Q: A surface that mixes small nonpolar side chains with polar groups is hard to grip, because a binder must make up for the water it displaces. How can a nanobody manage that on arsenate reductase (glutaredoxin) from Pseudomonadota?

Target: MITYTLYHNPRCSKSRQTLSLLEQHGITPNIVLYLKTPPSPAILASCLTALGLSPRALLRTQEEAYTTLNLASEQCTDAQLLQAMSDNPALIERPIVMKQTADSCQAILGRPPENVLQLLSQ

Starting nanobody: QVQLQESGGGLVEAGGSLRLSCLGSGLIDIVAMYGWFRQAPGKEREFVASINAGGDATNYADSVKGRFTISRDNAKNTVYLQMSSLKPEDTAVYYCAGWIGPNSRVWGQGTQVTVSS

This is the structural model for those sequences.
Amino acid sequence: MITYTLYHNPRCSKSRQTLSLLEQHGITPNIVLYLKTPPSPAILASCLTALGLSPRALLRTQEEAYTTLNLASEQCTDAQLLQAMSDNPALIERPIVMKQTADSCQAILGRPPENVLQLLSQ
Amino acid sequence: QVQLQESGGGLVEAGGSLRLSCLGSGLIDIVAMYGWFRQAPGKEREFVASINAGGDATNYADSVKGRFTISRDNAKNTVYLQMSSLKPEDTAVYYCAGWIGPNSRVWGQGTQVTVSS
């Protein structure tokens, strides 16, 4: 039994293209509109665990909040970075696709969108 | 480190119910998904149910669909398995698992569930 979740921004072309690729392969993912319903720090941590990435790898450093909150500072803890992304969801790199099976929990960033095909090949 | 501890197992008559608990401790914020597995004597450990850390995505083995419900209480750092309509073939040691990386899981010690006919 396989479940897919897409953290989606409909105004992002890569997010839309990733959704289209999933649908072309017969997959209807659970859609999370993370800008309207920001993920909690715990949800972000779980996404990063599944991605195998650090919090900094998920930050969009060109966003105003990155500068305003001084997130480049090495003094920011992972917990502070996760909280900042939860409070300012535009900071979150997208799209994130989570794949859950009986014995795996994996994720990938759809940048480029074709990365999602790596999840489909097992 | 992440540690998982199951509880709530026991002896129950067929048709009965039990609720298993899995208490997480340590660096539990890194757990991406929790699952319940079971192992009957002489058989391989098999998947029962899973839930993501957010609680919004669940999966069930076909053999337990409609009878078992997985849930999570984030405030208590506890994952539950509500088992209803129990059958003798549900008899097994039940294990809690947590995903701490793309290919890495931690396991609890297990709790025995015995369903008498």
């Amino acid at each position: 039994m396989i479940t897919y979740t897409l953290y989606h921004n409909p105004r992002c072309s890569k997010s839309r293209q990733t959704l289209s690729l999933l649908e072309q392969h017969g997959i209807t993912p659970n859609i999370v509109l993370y800008l309207k319903t920001p993920p909690s720090p715990a949800i972000l941590a779980s996404c990063l665990t599944a991605l195998g990435l650090s919090p900094r790898a998920l930050l969009r450093t060109q966003e105003e909040a990155y500068t305003t909150l001084n997130l480049a500072s090495e003094q920011c803890t992972d917990a502070q970075l996760l909280q900042a992304m939860s409070d300012n969801p535009a900071l979150i790199e997208r799209p994130i696709v989570m794949k859950q099976t009986a014995d795996s929990c994996q994720a990938i960033l759809g940048r480029p969108p074709e990365n999602v095909l790596q999840l489909l090949s097992q | 480190q992440v540690q998982l501890q199951e509880s709530g197992g026991g002896l129950v008559e067929a048709g009965g119910s039990l609720r298993l608990s899995c208490l997480g401790s340590g660096l539990i914020d890194i757990v991406a998904m929790y699952g319940w597995f079971r192992q009957a004597p002489g058989k391989e450990r098999e998947f029962v149910a899973s839930i993501n850390a957010g609680g919004d995505a669940t999966n069930y083995a076909d053999s337990v669909k409609g009878r078992f419900t997985i849930s999570r209480d984030n405030a208590k750092n506890t994952v539950y398995l509500q088992m209803s309509s129990l059958k003798p073939e549900d008899t097994a040691v039940y294990y809690c698992a947590g995903w701490i990386g793309p290919n890495s899981r931690v396991w609890g010690q297990g709790t025995q569930v015995t369903v008498s006919s």

A: It needs matching shape and hydrogen-bond partners, and the starting design has no reliable docked position. Every structure and outcome here is computed, with none tested experimentally. Numbering is sequential along each chain, and residues are the nanobody's unless marked as the target's.

Q: Evaluate Asp29 to Ser with Ala32 to Gly, in CDR1, where neither has defined contacts: better, worse or equivalent?

A: A worse binder, by prediction. It remains undocked, so contacts cannot explain why.

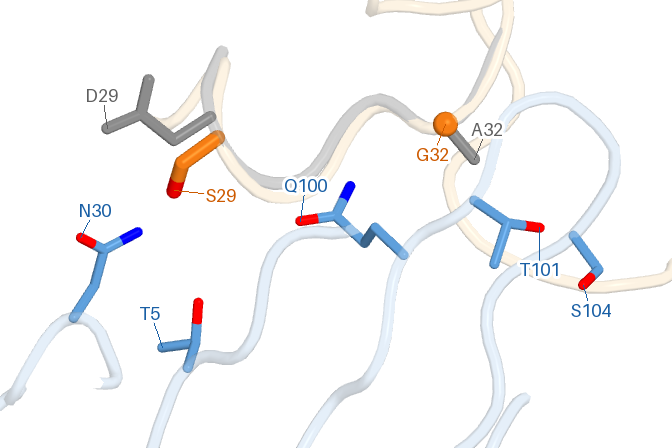
Ala32 to Gly and Asp29 to Ser, overlaid near target Thr5, Asn30 and Gln100, with old side chains gray, new ones orange and target residues blue. These views use one predicted model apiece and draw its polar contacts as dashes; the text goes by what most predictions agree on, which may be fewer bonds.

Q: Do Ile30 to Val in CDR1, plus Gly54 to Ala and Ala57 to Ile in CDR2, all without defined contacts, reduce the hold?

A: No, the predicted hold becomes firmer. Val30's backbone hydrogen-bonds to target Thr49, Ala54 rests against target Ile43, and Ile57 against target Thr3. Added nonpolar surface may help seat CDR2, though credit is shared. All three carry forward in the best design so far.

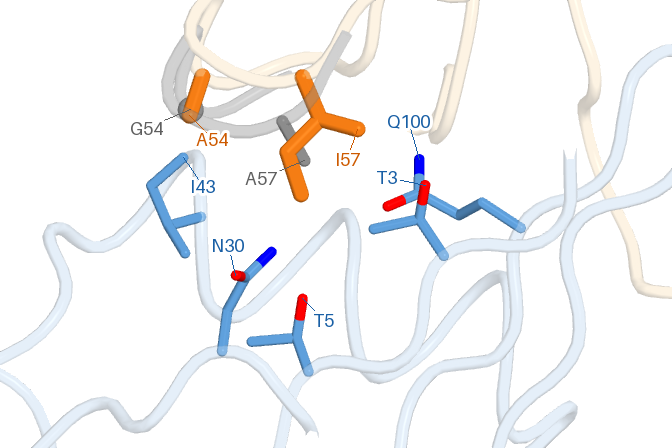
Ala57 to Ile and Gly54 to Ala near target Thr3 and Ile43.

Q: Should I prioritize Val31 to Leu with Pro102 to Gly? Val31 grazes target Ser46, and Pro102, in CDR3, lies against target Gly52.

A: No, predicted binding falls sharply, and the docking becomes uncertain. Glycine may loosen CDR3, or leucine may crowd the target's helix.

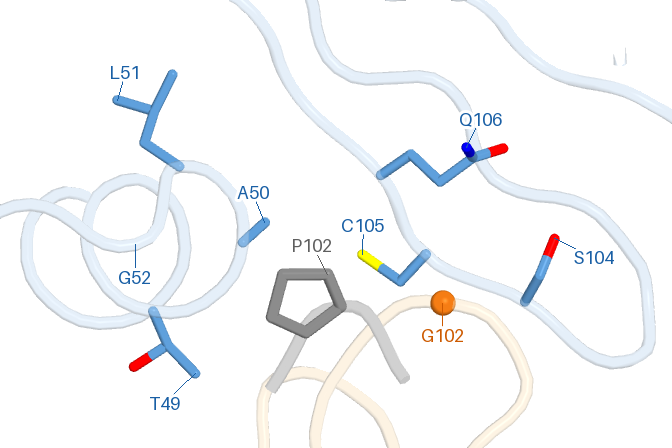
Pro102 to Gly near target Leu51 and Gly52.

Q: Are Val31 to Pro and Ala32 to Pro likely to hurt? Besides Val31's light contact, Ala32 sits against target Ser46, Thr49 and Cys105.

A: No, they should help. Pro31 still grazes target Ser46, while Pro32 keeps alanine's contacts and adds target Ala50. Asp29, Val30 and Met33 gain contact with target Ala45, Ala42 and Asp103 respectively, although hydrogen bonds from Val30 to target Thr49 and Trp99 to target Asp103 disappear. The rings may stiffen CDR1 in a fitting shape. Both join the best design so far.

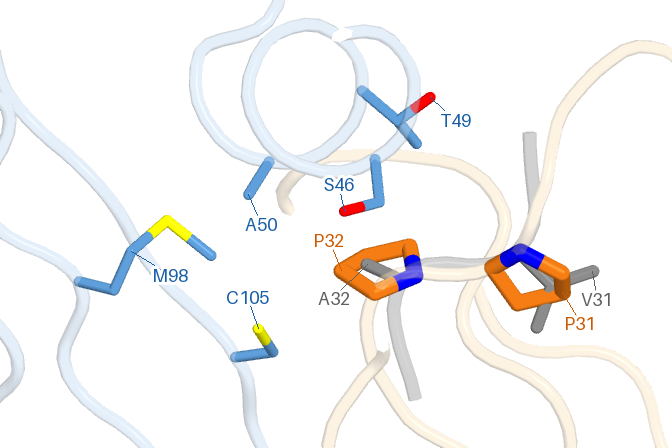
Ala32 to Pro and Val31 to Pro near target Ser46, Thr49, Ala50 and Cys105.

Q: Evaluate Pro31 to Leu, Asn52 to Thr and Ile100 to Leu. The old residues skim target Ser46, Gln100 and Thr49 respectively.

A: A much worse binder is predicted, with no dependable placement. Such faint contacts explain little, but both variants with Leu31 fare badly.

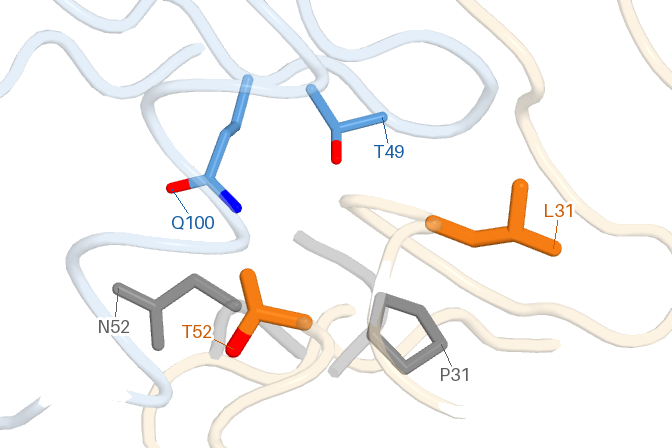
Pro31 to Leu and Asn52 to Thr near target Thr49 and Gln100.

Q: Do Pro32 to Asn, Asn52 to His and Ala53 to Asn weaken the hold? Pro32 nestles between target Ala50 and Cys105, Asn52 skims target Gln100, and Ala53 brushes target Ile43 and Ser46.

A: Yes, the modelled hold is reduced and the docking unclear. Burying amides where nonpolar groups sat may be costly.

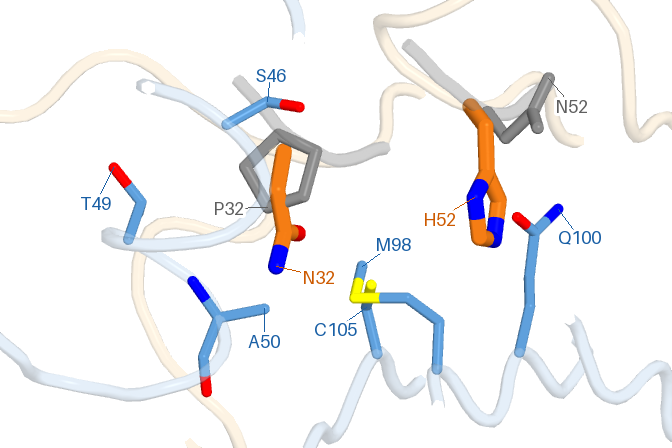
Pro32 to Asn and Asn52 to His, overlaid near target Ala50, Gln100 and Cys105.

Q: Should I prioritize Pro32 to Val, Ile57 to Leu and Asn59 to Tyr? Pro32 fills that same niche, Ile57 leans on target Thr3, and Asn59, in CDR2, brushes target Met1 and Gln100.

A: No, expected binding drops steeply, without a settled position. Valine and leucine stay nonpolar, so shape may matter, or tyrosine may be too bulky.

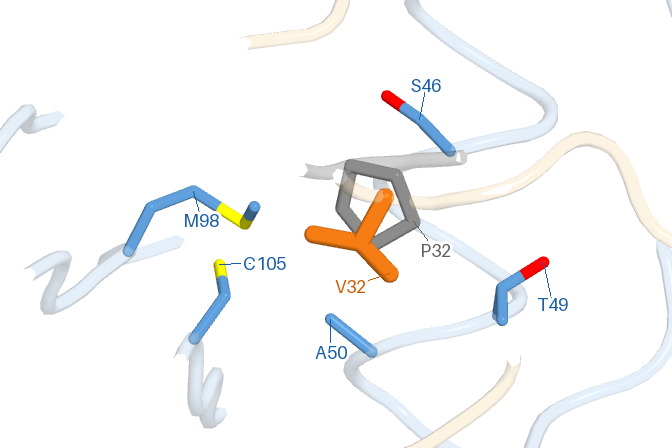
Pro32 to Val near target Ser46, Ala50 and Cys105.

Q: Are Trp99 to Tyr and Arg105 to Asn, in CDR3, likely to hurt? Trp99 lies against target Ser104 and Cys105, and Arg105 hydrogen-bonds to target Asp103's backbone.

A: Yes, they likely hurt badly. No convincing complex emerges, perhaps because the smaller side chains cannot reach that target loop.

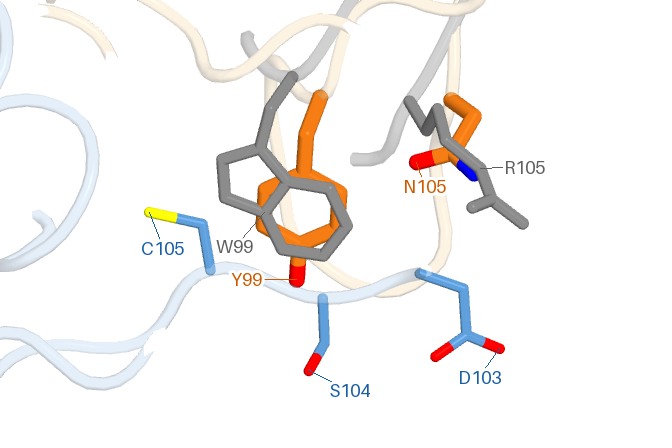
Trp99 to Tyr and Arg105 to Asn, overlaid near target Asp103, Ser104 and Cys105.

Q: Evaluate Asn52 to Asp with Ile57 to Gln, at the contacts with target Gln100 and Thr3 respectively.

A: Much worse, by prediction, and not reliably docked. A new charge and the loss of a nonpolar side chain could each make water harder to shed.

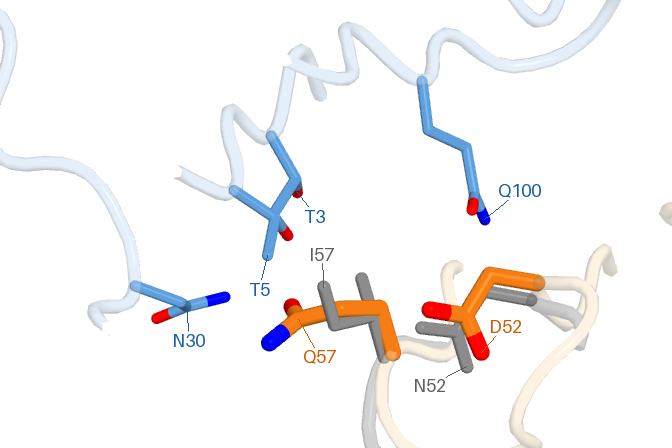
Ile57 to Gln and Asn52 to Asp, overlaid near target Thr3 and Gln100.

Q: Do Pro32 to Ala, Ser50 to Gly and Thr58 to Asn reduce the hold? Pro32 meets the target's helix. In CDR2, Ser50 skims target Gln100, Thr101 and Ala102, while Thr58 has no lasting contact.

A: Yes, the predicted hold is greatly reduced, with no clear placement. Alanine and glycine may leave both loops too flexible.

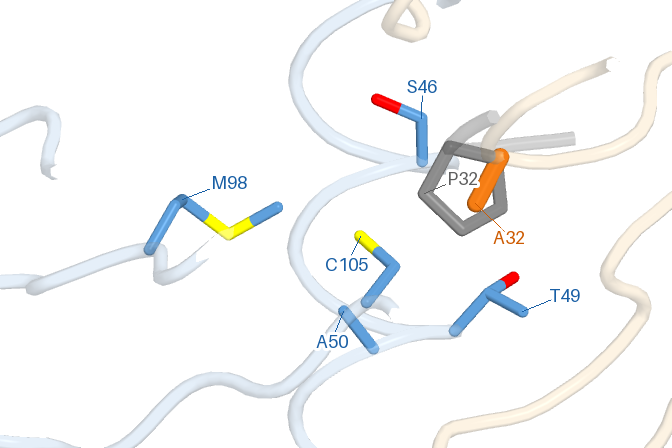
Pro32 to Ala, overlaid near target Ser46, Ala50 and Cys105.

Q: Should I prioritize Pro32 to Ala with Ile57 to Ser, at the contacts with the target's helix and Thr3?

A: No, predicted binding falls and the docking is doubtful. An earlier design docks with Ala32, so losing isoleucine's bulk may contribute.

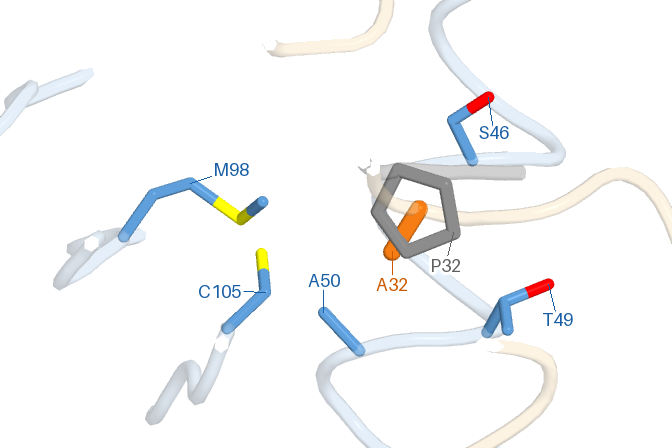
Pro32 to Ala near target Thr49, Ala50 and Cys105.

Q: Are Asn59 to His, Gly101 to Tyr and Arg105 to Lys likely to hurt? Asn59 brushes target Met1 and Gln100, Gly101 grazes target Thr49, and Arg105 bonds to target Asp103.

A: Yes, they likely hurt severely, leaving the placement unresolved. CDR3 may lack room for tyrosine, and lysine keeps arginine's charge without its hydrogen-bond geometry.

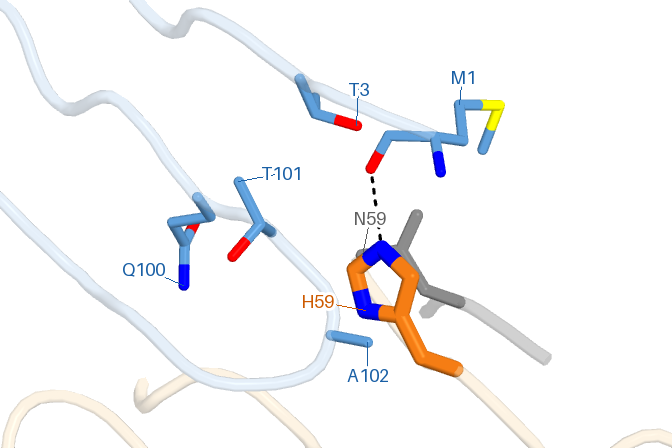
Asn59 to His near target Met1, Thr3 and Gln100.

Q: Evaluate Ser50 to Ala, Thr58 to Ser and Arg105 to Lys. Ser50 skims the target's loop, Thr58 has no regular partner, and Arg105 bonds to target Asp103.

A: A far worse binder is expected, with no trustworthy docking. Though conservative, the replacements remove a hydroxyl and a guanidinium near that loop, and either could matter.

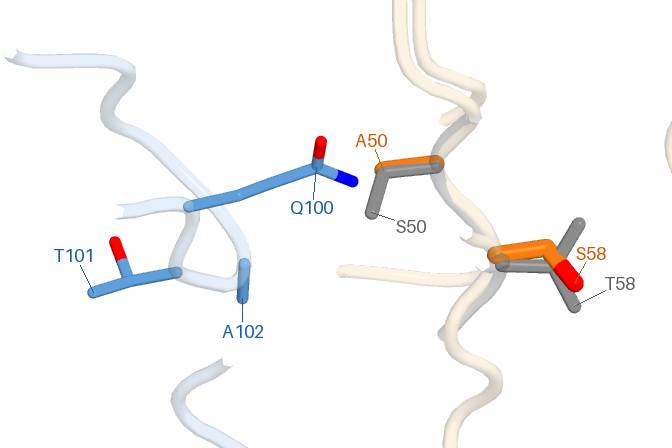
Ser50 to Ala and Thr58 to Ser, overlaid near target Gln100, Thr101 and Ala102.

Q: Do Val30 to Thr, Asn52 to Asp and Arg105 to Trp loosen the hold? The old residues meet target Ala42, Gln100 and Asp103 respectively.

A: Yes, the computed hold is much weaker and the position uncertain. Losing a positive charge and adding a negative one may suit the target's acidic Asp103 poorly.

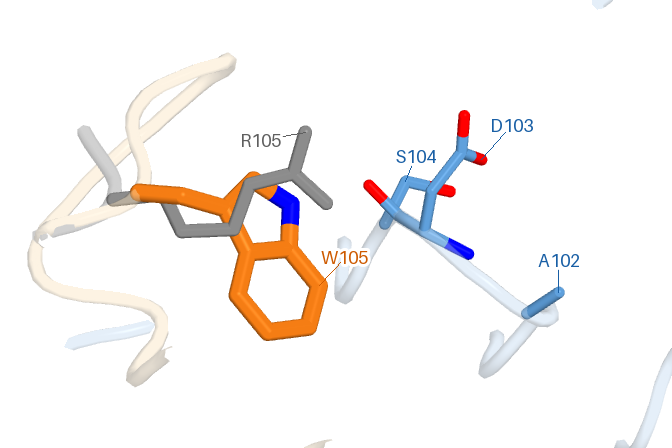
Arg105 to Trp, overlaid near target Ala102, Asp103 and Ser104.

Q: Should I prioritize Pro32 to Arg, Asn59 to Tyr and Pro102 to Ile? The old residues touch the target's helix, Met1 and Gly52 respectively.

A: No, predicted binding plunges, with no credible docking. Arginine probably overfills proline's niche, though the other replacements may share the blame.

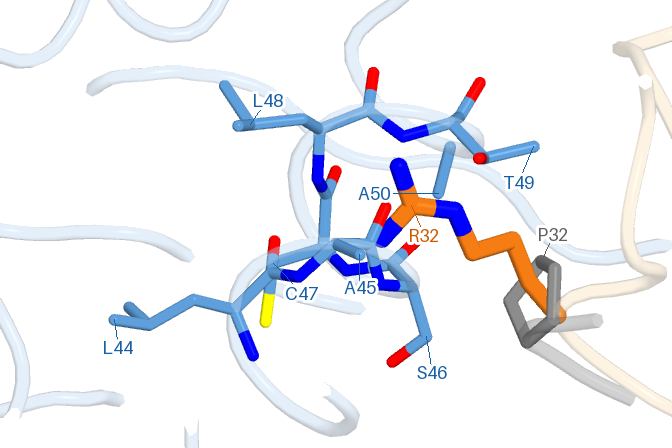
Pro32 to Arg, overlaid near target Ser46, Thr49 and Ala50.

Q: Are Asp29 to Ser and Met33 to Arg likely to hurt? Asp29 rests on target Ala45, and Met33, in CDR1, against target Gln100, Asp103, Ser104 and Cys105.

A: Yes, they likely hurt greatly, and the docking turns unreliable. Even with target Asp103 nearby, burying a charge in methionine's place may cost too much.

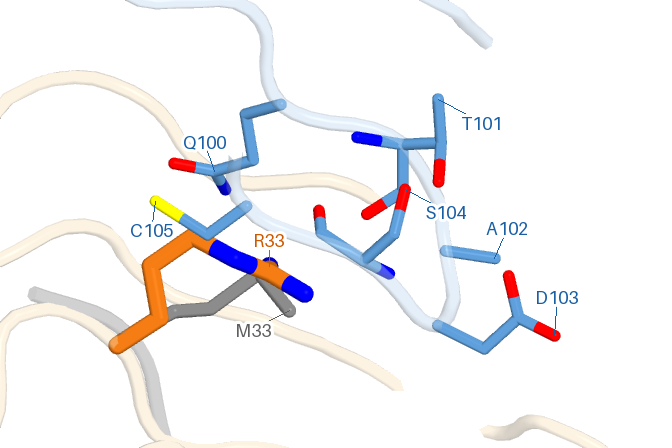
Met33 to Arg, overlaid near target Gln100, Asp103, Ser104 and Cys105.

Q: Evaluate Asp29 to Ser with Asn59 to Lys. Asp29 touches target Ala45, and Asn59 only brushes target Met1 and Gln100.

A: A far better binder is predicted. Ser29 hydrogen-bonds to target Thr49 and the backbone of target Ala45, and Val30 gains contact with target Ala45 and Ser46. Lys59 hydrogen-bonds to target Met1's backbone and to target Thr3, while lying along target Gln100 and Thr101.

Serine can donate hydrogen bonds where aspartate only accepts, and lysine adds flexible reach. Ser29 also appears in two poorer variants, so its value seems to depend on its company. Both join the best design so far.

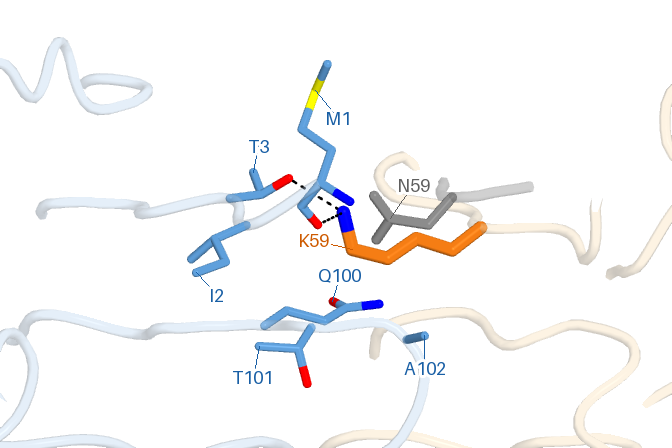
Asn59 to Lys near target Met1, Thr3, Gln100 and Thr101.

Q: Do Ser29 to Thr and Ser50 to Phe reduce the hold? Ser29 bonds to target Ala45 and Thr49, and Ser50 now hydrogen-bonds to target Ala102's backbone.

A: Yes, the modelled hold is greatly reduced, without a clear position. Phenylalanine cannot make that bond, and threonine's extra methyl may crowd the helix.

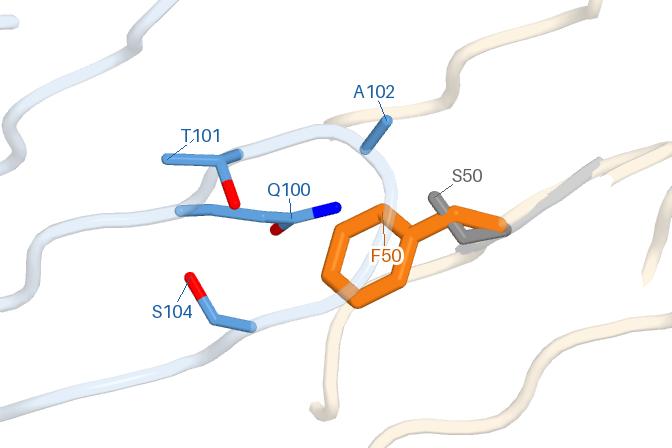
Ser50 to Phe, overlaid near target Gln100, Thr101 and Ala102.

Q: Should I prioritize Ser50 to Arg with Ile51 to Thr? Ser50 bonds to target Ala102, and Ile51 grazes target Gln100.

A: No, expected binding falls sharply and the docking is unsettled. With glycine, alanine, phenylalanine and arginine all in poorer variants, position 50 may need a small hydroxyl side chain.

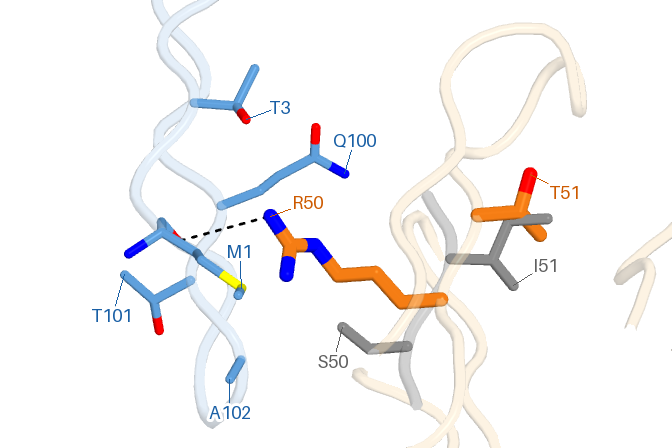
Ser50 to Arg and Ile51 to Thr near target Gln100, Thr101 and Ala102.

Q: Which design is best overall?

A: The one carrying Ser29, Val30, Pro31, Pro32, Ala54, Ile57 and Lys59. It docks reliably in the predictions and is expected to bind far better than the start.

Final nanobody: QVQLQESGGGLVEAGGSLRLSCLGSGLISVPPMYGWFRQAPGKEREFVASINAAGDITKYADSVKGRFTISRDNAKNTVYLQMSSLKPEDTAVYYCAGWIGPNSRVWGQGTQVTVSS

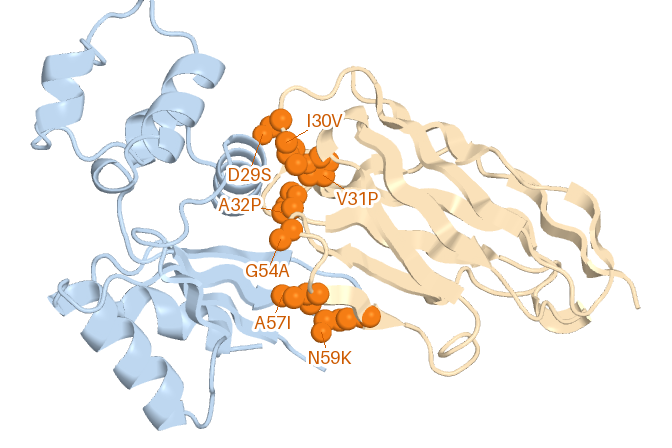
The whole final complex, with the target pale blue, the nanobody pale orange and side chains that differ from the start as orange spheres.

Q: What does this target want from a binder?

A: Along the target's helix from Ala42 to Ala50, the predictions favor a compact, stiff CDR1: a small hydrogen-bond donor at 29, nonpolar Val30 with its backbone again bonded to target Thr49, and prolines at 31 and 32. Pro102 covers neighboring target Gly52.

Around the target's stretch from Gln100 to Cys105, they favor nonpolar cover from Met33, Trp99 and framework Phe37 and Phe47, with Ser50's hydroxyl meeting the backbone. Near target Met1 and Thr3, they favor branched Ile57 and a long donor, Lys59.

They discourage bulk or charge at 32 and 50, charge at 33, polar side chains at 57, rings at 59, and replacing Asn52 or Arg105. Since replacements always come in groups, each single-position preference remains an inference.